The starting design was a nanobody modelled against AF_1994, an uncharacterized protein from Archaeoglobus fulgidus, with all three CDR loops on the target.

Target sequence: SVTVGHTTVYYTNVPDAKAEVLAGYLQEEFGFTSDTDILLSMSGNEYEVRIPSSYSSPSEVEESFKVYFALLASRVSEEVFFGSPVKLVLVTHQNDELFAVKNQYSFEKAGRVFVYFKGVDREQAFNLANYLESLVGENYDWDVIFEQSEGVYHVVPFVGINDASELTPEMENSYQSMATELEDVLGGDVVVHLVNFEGYEVAAFEG

Starting nanobody: QGQLVESGGGLVQPGGSLRLSCADAGSTFSSYYMAWYRQAPGKERELVARITSGDSTNYADFVKGRFTISRDNAKSTLYLQMNSLKPEDTAMYYCARVRYSGSSFGYDYWGQGTRVTVSA

Co-folded model of the target and the binder:
């Protein structure tokens, strides 16, 4: 095993250095203050990471946490395992499976603006991340999905409103301006889709 | 993250009132909820109140209508109006940026806190 802070990784069929990087990554991500045991294994070319929680049953796991956990799988894949396939498994303290996800996206960042992308070039994802960071600064937490479909770029920022009824005129103006500017930044047609933390779209803005 | 600064704490008698403020250098893009948490000595942090960017609010059961969370978007400031204060409200109060539920994994960004003491 290997320990960083309160995070101990028990591993099989994985190099010591990878297990240590994972321990450090999860300690930083979750800020564990109590000793926490992570199980790491590899089968074929897929890494499996089992993360314990205080949940007792699958129905206790909030939809917004599932959204977060799915994004985390992509970050772990890219940041710890160099883009290798990753399955994250949320478990009870008795190691019973509650919820599992696999990485769905590649990942780029600028400051704390995190861009999860698929079907676009890494350079474009980097350009998007830098543009957004220029708007909000290097210490602003922002998760954004970035995809291309049928010649249109889809930029999907997560926002702190529950539904469309909470959308303010200031937000509408800011996001409409963003959609327009992104067409120059990305070099094509853009739609900005605002999603809440449960993953439901609350508004869309065409560039 | 170092942009949340709480103020307004102090010593107050039971039944009194305080208004906490939190300066947030945030963004018009509204990528998070705002919340107040508190931590009494020897106890775990607990949610007091949460507000969305559209002003929908949630309160912990112990608040029972005594506290009001609000925001002034023009000043980028979050408030907690605390009325009818009780000795059990004595704690450090923290402003937080909150995104996802299930915060047992520590996803929130916290300020440094402001102390509230309610004593007879």
């Amino acid at each position: 095993s290997v320990t960083v802070g309160h995070t101990t990784v028990y591993y099989t069929n994985v190099p010591d250095a990878k297990a240590e990087v994972l321990a450090g990554y999860l300690q930083e991500e979750f800020g564990f203050t109590s000793d926490t045991d992570i199980l790491l294994s590899m089968s074929g070319n897929e890494y499996e990471v089992r993360i314990p929680s205080s949940y007792s049953s699958p129905s206790e796991v909030e939809e917004s946490f599932k959204v977060y956990f799915a994004l985390l799988a992509s970050r772990v894949s890219e940041e710890v395992f160099f883009g290798s396939p990753v399955k994250l498994v949320l478990v009870t303290h008795q190691n019973d499976e509650l919820f599992a996800v696999k990485n769905q996206y590649s990942f780029e960042k600028a400051g704390r603006v995190f861009v999860y992308f698929k079907g676009v070039d890494r350079e474009q994802a980097f350009n998007l991340a830098n543009y957004l960071e220029s708007l909000v600064g290097e210490n602003y937490d922002w998760d954004v999905i970035f995809e291309q479909s049928e010649g249109v770029y889809h930029v999907v920022p997560f926002v702190g409103i529950n539904d469309a009824s909470e959308l303010t005129p200031e937000m509408e103006n800011s996001y409409q301006s963003m959609a327009t500017e992104l067409e120059d930044v990305l070099g094509g047609d853009v739609v900005v889709h605002l999603v809440n933390f449960e993953g439901y779209e609350v508004a869309a803005f065409e560039g | 993250q170092g942009q949340l600064v709480e103020s307004g704490g102090g010593l107050v008698q039971p039944g009194g009132s305080l208004r906490l403020s939190c300066a947030d250098a945030g963004s018009t893009f509204s990528s998070y909820y705002m919340a107040w948490y508190r931590q009494a000595p020897g106890k775990e942090r607990e949610l007091v109140a949460r507000i969305t960017s559209g002003d929908s609010t949630n309160y912990a059961d112990f608040v029972k209508g005594r506290f009001t969370i609000s925001r002034d978007n023009a000043k980028s400031t979050l408030y907690l109006q605390m009325n009818s204060l009780k000795p059990e409200d004595t704690a450090m109060y923290y402003c937080a940026r909150v995104r996802y539920s299930g915060s047992s994994f520590g996803y929130d960004y916290w300020g440094q806190g402001t102390r509230v003491t309610v004593s007879a």

In CDR1, F29 sat in a largely hydrophobic target pocket formed by L135, V136, W142, S174, Y175 and M178. CDR2 hydrogen-bonded to target G160 and E166, while CDR3 lay across aromatic residues and paired its R99 with target D143. Numbering is sequential along each chain and follows no antibody scheme; residues are the binder's unless assigned to the target. Every structure and binding outcome here came from computation, not experiment.

## Variant 1: V98→I

V98 in CDR3, which only grazed target F197, became isoleucine. Predicted binding was probably reduced, and the starting design remained the parent sequence. I98 made no lasting target contact, so its extra bulk apparently had nothing to fill.

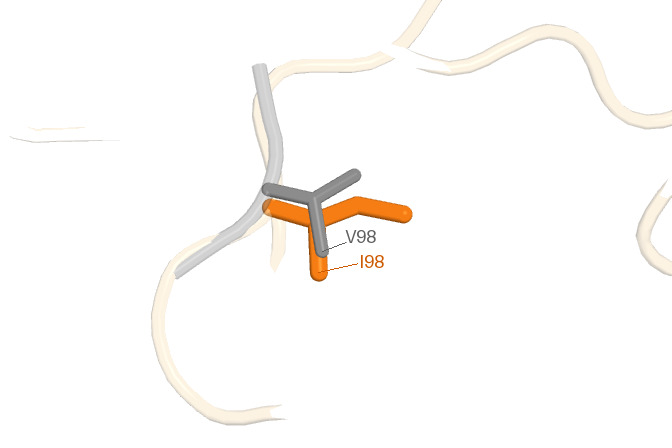
V98→I, with the old side chain gray and the new one orange; target residues, blue in close-ups, were too distant to draw. In every panel, a dashed line is a polar contact in that particular model; some don't hold up in repeat predictions, and the text doesn't count them.

## Variant 2: F29→W

F29 occupied the pocket, its backbone hydrogen-bonded to target Y175. Tryptophan was predicted to be slightly advantageous and entered the parent sequence. It kept the same contacts, although T28 lost a hydrogen bond to target S174. The larger ring may have filled the pocket a little more fully.

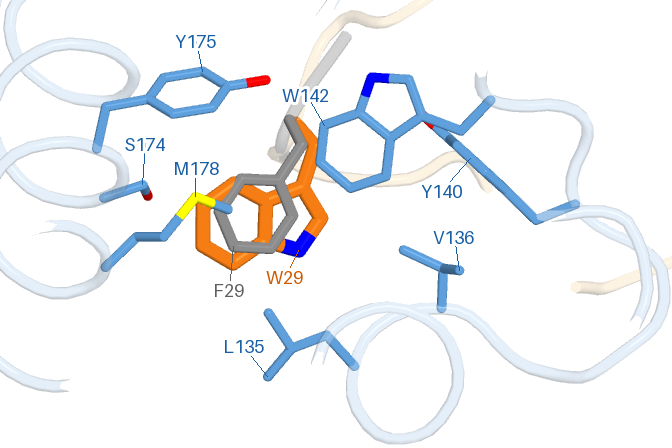
F29→W among target L135, V136, W142, Y175 and M178.

## Variant 3: W29→F, S31→G

The pocket tryptophan reverted, and glycine replaced S31, which hydrogen-bonded to target Y140 and rested against target Y140 and W142. The pair was predicted to be deleterious and was dropped. G31 kept only a backbone bond to target Y140, F29 lacked the bond to target Y175, and S30 lost contact with target M171. The decline exceeded that expected from the reversion, suggesting that the serine helped seat CDR1.

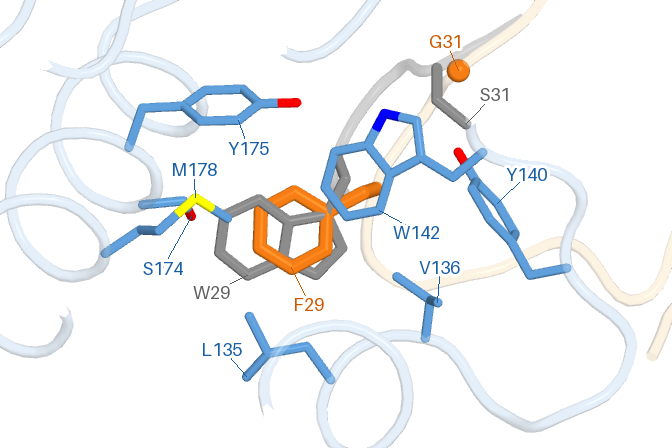
W29→F and S31→G near target Y140, W142 and Y175.

## Variant 4: W29→F, F105→Y

Alongside the pocket reversion, tyrosine replaced F105, which lay against target F30 and F65. Predicted binding was probably reduced, so the parent sequence stood. Y105 touched target F30, F32, P52 and S53 and hydrogen-bonded to the backbones of the last two. Those bonds may not have repaid the cost of burying a hydroxyl, though the reversion could also explain the result.

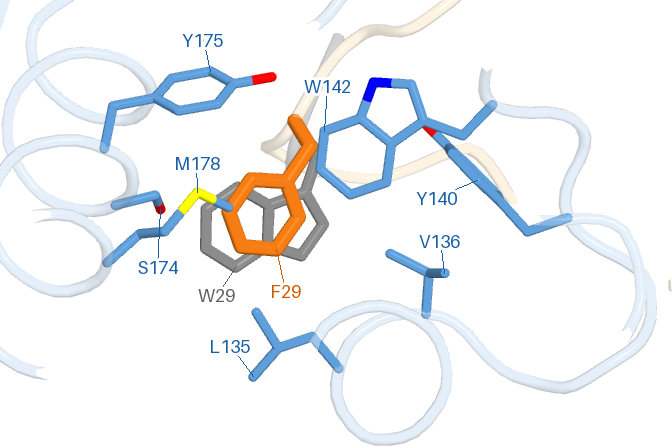
W29→F beside target L135, W142 and Y175.

## Variant 5: W29→F, S30→A

The same reversion accompanied alanine at S30, which touched target M171 and shared a backbone hydrogen bond with target G160. The combination was expected to hurt slightly and was not kept. A30 preserved both contacts and added a backbone bond to target Y140. The reversion could account for the small loss, so the hydroxyl at position 30 seemed dispensable.

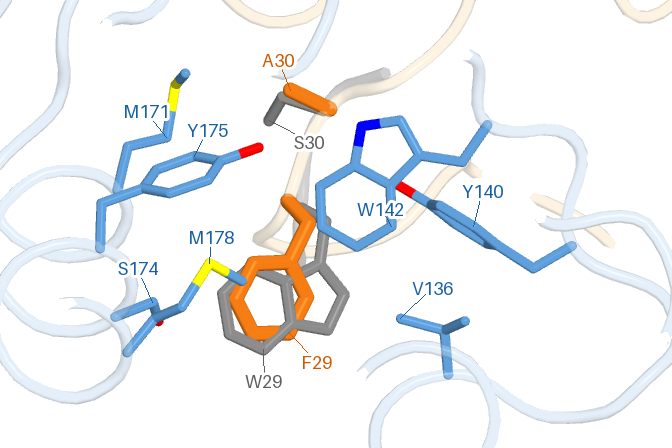
W29→F and S30→A near target Y140, M171 and Y175.

## Variant 6: W29→F, S101→P, S104→R

Two CDR3 mutations joined the pocket reversion. S101 had a backbone hydrogen bond to target S64, whereas S104 had no stable partner. Predicted binding was greatly reduced, and the variant was discarded. It could not be placed reliably on the target, leaving no contacts to explain the loss.

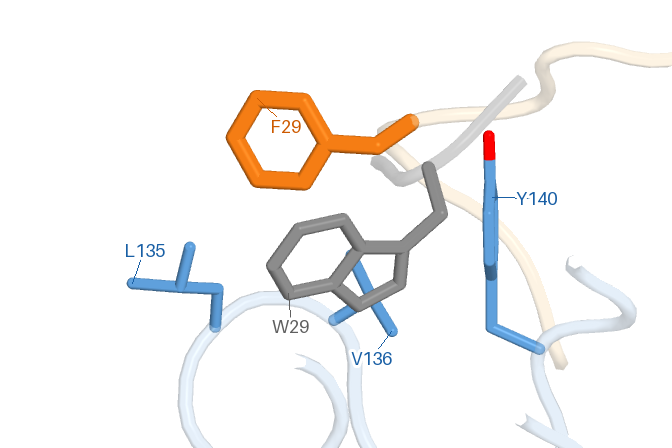
W29→F near target L135, V136 and Y140, with the old binder laid onto the new pose.

## Variant 7: W29→F, Y107→T

W29 reverted in its pocket while threonine replaced Y107, a CDR3 neighbour of target Y68. These mutations were predicted to be damaging and were set aside. T107 only brushed target Y68, so in this version of the loop the shorter side chain may have sacrificed useful packing.

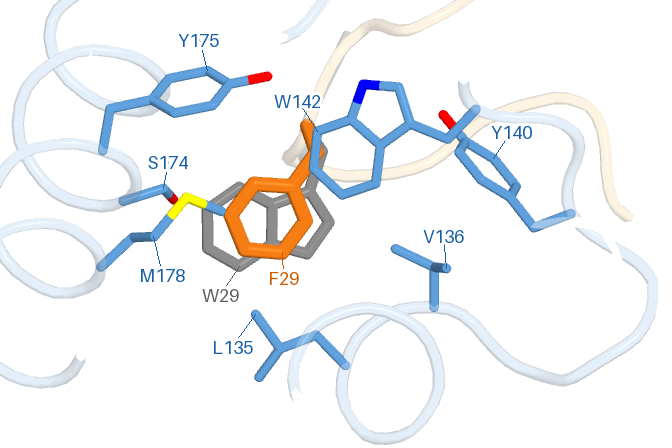
W29→F among target V136, W142 and M178.

## Variant 8: W29→F, S104→R

The pocket reversion was paired with arginine at the unengaged S104. Predicted binding was slightly improved, and both mutations were carried forward. R104 hydrogen-bonded to target S54 and leaned on target Y55, while T28, S30 and R97 gained hydrogen bonds. As the only difference from the starting design, arginine accounted for the gain, plausibly by reaching surface that serine missed in this loop.

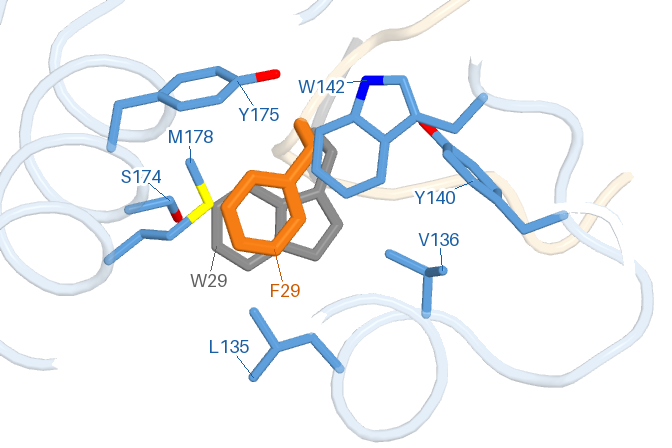
W29→F with target L135, S174 and Y175.

## Variant 9: T28→I, R104→S

Isoleucine replaced T28, the CDR1 hydrogen-bond partner of target S174, and serine replaced R104, which contacted target S54 and Y55. Together they were expected to hurt severely, and neither was kept. No dependable pose emerged. The loss far exceeded arginine's earlier benefit, which cast suspicion on I28 or the combination.

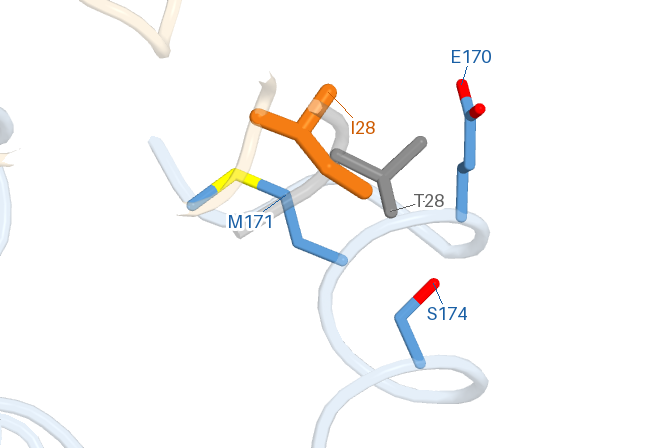
T28→I near target E170, M171 and S174.

## Variant 10: F29→W

Tryptophan again replaced the pocket phenylalanine, now with R104 present. This was predicted to be neutral, and F29 stayed. The pocket contacts persisted, while hydrogen bonds were gained at S27 and S101 and lost at T28, S30 and R97. The pocket appeared to accept either ring.

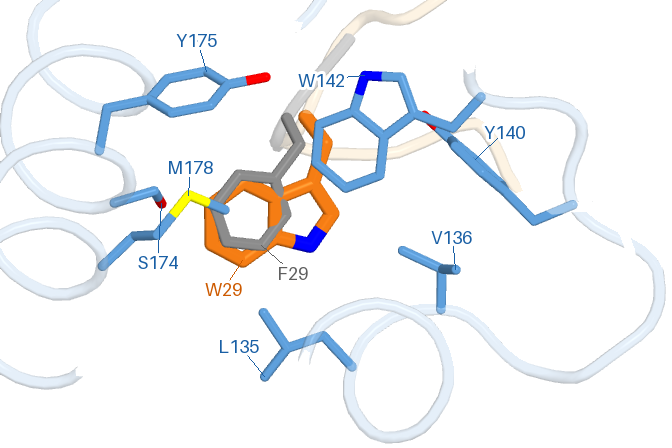
F29→W among target V136, W142, Y175 and M178.

## Variant 11: G102→T

G102 in CDR3 had no persistent target contact. Threonine there was predicted to be deleterious and was rejected. T102 nevertheless hydrogen-bonded to target Y55 and E62 and touched target F65, while T28 and R97 lost hydrogen bonds. The contacts gave no clear explanation, though a branched side chain may have strained the loop.

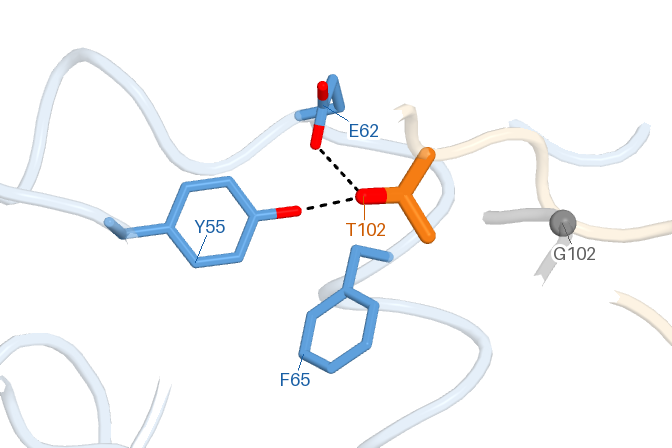
G102→T near target Y55, E62 and F65, with the old binder laid onto the new pose.

## Variant 12: S103→L, Y107→T

Leucine replaced S103, which had no steady partner, and threonine replaced Y107, which now only skimmed target E29 and R112. Predicted binding was sharply reduced, leaving the parent sequence in place. Without a trustworthy pose, the loss could not be traced to either mutation.

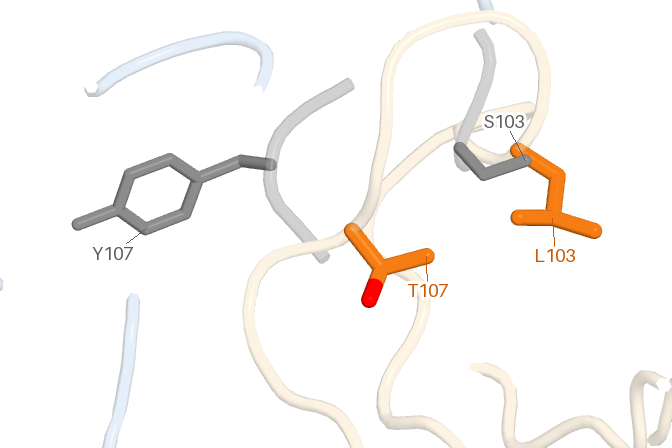
S103→L and Y107→T, with the old binder laid onto the new pose and no target residue close enough to draw.

## Variant 13: S27→D, T28→P, S101→P

Before these mutations, S27 rested on target Y140, T28 hydrogen-bonded to target S174, and S101 lightly touched target E62, S64 and F65. The set was predicted to be beneficial and entered the parent sequence. D27 hydrogen-bonded to target Y140, with P28 against the same residue. P101 met target F197 and made a backbone bond to target S64. The prolines may have stiffened both loops in suitable shapes, but no single contribution was isolated.

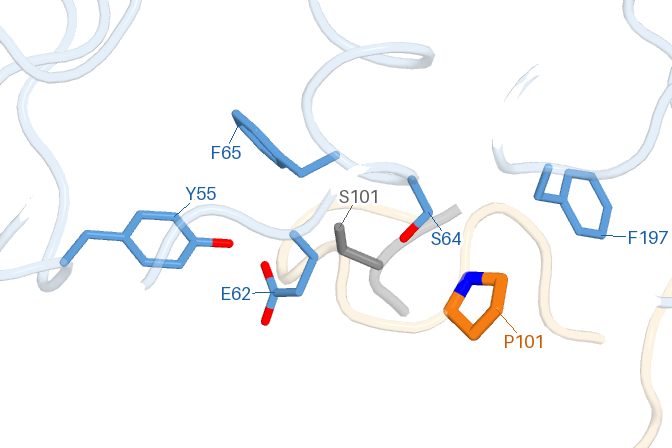
S101→P near target E62, S64, F65 and F197.

## Variant 14: P28→T, P101→S, Y107→T

P28 and P101, lying against target Y140 and F197 respectively, reverted, and threonine replaced the now unengaged Y107. Predicted binding was reduced, so the parent sequence was retained. Both proline packing contacts vanished, and T107 found no partner. This was consistent with a useful role for one or both prolines.

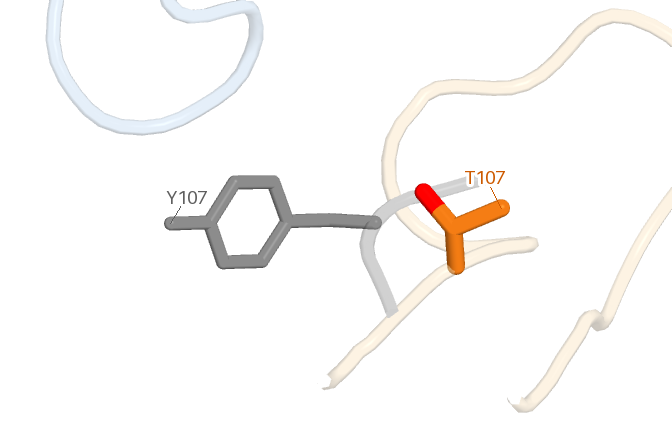
Y107→T, with no target residue near enough to draw.

## Variant 15: V98→I, R104→S, Y107→T

Of these CDR3 residues, V98 grazed target F197, R104 lay against target Y55, and Y107 had no stable contact. The mutations were predicted to be tolerated but were not adopted. Their contacts stayed much the same, although F29 lost touch with target M178. S104 still reached target Y55, perhaps making arginine unnecessary here.

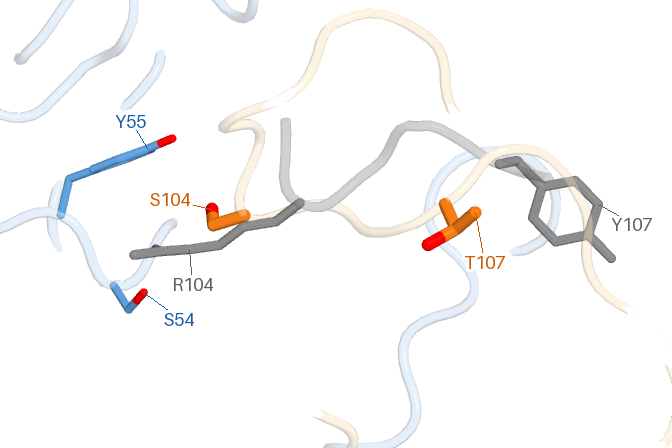
R104→S and Y107→T with target S54 and Y55.

## Variant 16: D27→S, P28→T, R104→S

D27 and P28, both engaging target Y140, reverted along with R104, the neighbour of target Y55. The result was predicted to be highly damaging and was discarded. No reliable pose was found. Like variant 6, this one carried P101 without D27 and P28, hinting that the CDR3 proline depended on the accompanying CDR1 sequence.

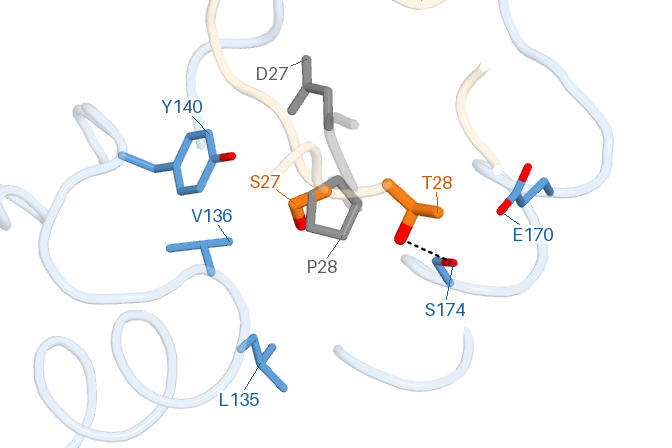
D27→S and P28→T near target Y140, E170 and S174.

## Variant 17: G102→S, Y107→T

Serine replaced G102, which skirted target Y55, E62 and S64, and threonine replaced the partnerless Y107. Predicted binding was improved, and both were carried forward. S102 hydrogen-bonded to target Y55 and touched target F65, T107 settled against target Y68, and S103 gained hydrogen bonds to target E62. Unbranched serine may have fitted position 102 more easily than threonine had, although the credit could not be divided between the two mutations.

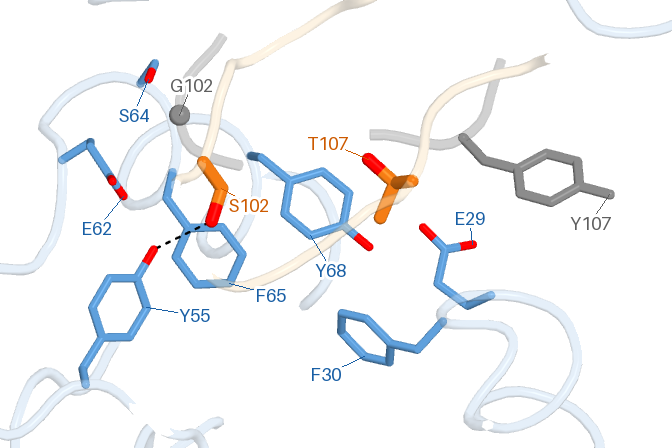
G102→S and Y107→T among target Y55, E62, F65 and Y68.

## Variant 18: Y33→E, R99→Y

Y33 in CDR1 contacted target G160 and F197 and hydrogen-bonded to target N162. R99 lay against target D141 and F197 and formed the salt bridge with target D143. Replacing both was expected to hurt greatly, and the parent sequence stood. The complex could not be modelled with confidence. Removing a positive charge and adding a negative one beside an acidic patch was a plausible cause.

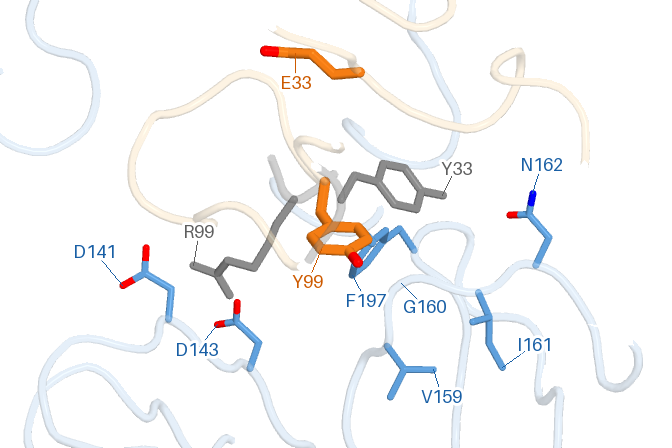
Y33→E and R99→Y near target D141, D143, N162 and F197.

## Variant 19: S103→D, G106→T

S103 hydrogen-bonded to target E62 through both backbone and side chain, while G106 just reached target F30. With aspartate and threonine in their places, predicted binding was essentially unchanged, and neither was adopted. D103 kept the backbone bond but brought like charges together, and T106 remained marginal. A new bond from S102 to target E62 may have offset the repulsion.

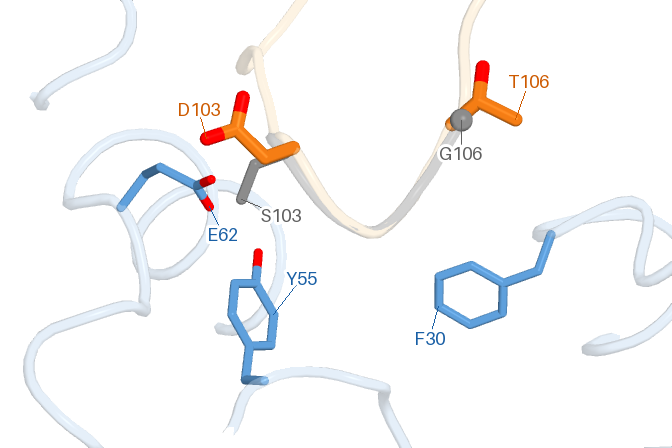
S103→D and G106→T near target F30, Y55 and E62.

## The resulting design

Variant 17 was the best overall, with predicted binding greatly improved over the start and a confidently modelled interface. It carried S27→D, T28→P, S101→P, G102→S, S104→R and Y107→T.

Final sequence: QGQLVESGGGLVQPGGSLRLSCADAGDPFSSYYMAWYRQAPGKERELVARITSGDSTNYADFVKGRFTISRDNAKSTLYLQMNSLKPEDTAMYYCARVRYPSSRFGTDYWGQGTRVTVSA

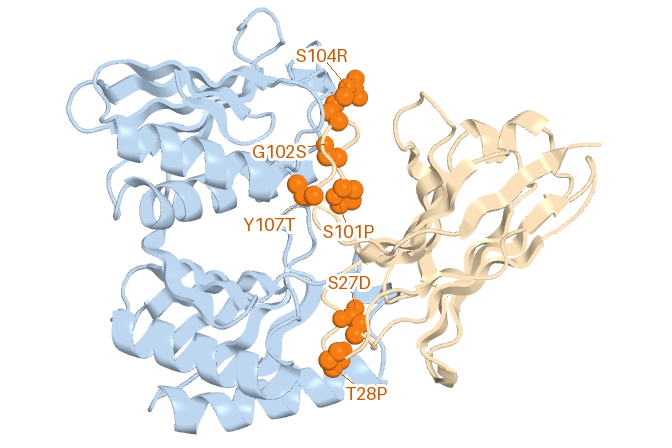
The whole final complex, with the target pale blue, the binder pale orange and side chains that differ from the start as orange spheres.

## What the target wanted

In CDR1, the predictions favored phenylalanine or tryptophan at position 29 for the hydrophobic pocket, with D27, P28 and a small hydrogen-bonding S31 gathered around target Y140. Centrally, they favored keeping aromatic Y33 and cationic R99 against target F197 and the nearby acidic patch. Y100 packed broadly, and the hydroxyls of T52 and S56 bonded to target E166, but these positions were never varied.

Further along CDR3, the favored arrangement combined P101, small polar residues at 102 and 103, and F105 among the target's aromatic rings. R104 offered a modest predicted benefit and ultimately paired with target E60, but was not always needed.

The predictions argued against glycine at 31, threonine at 102, and exchanging Y33 and R99 together for an acidic and an uncharged residue. Hydrophobic replacements at 28 and 103, isoleucine and leucine, were suspect but never isolated. Context also mattered: P101 featured in predicted gains only alongside D27 and P28, and T107 only alongside S102, so the predictions favored keeping those groups together.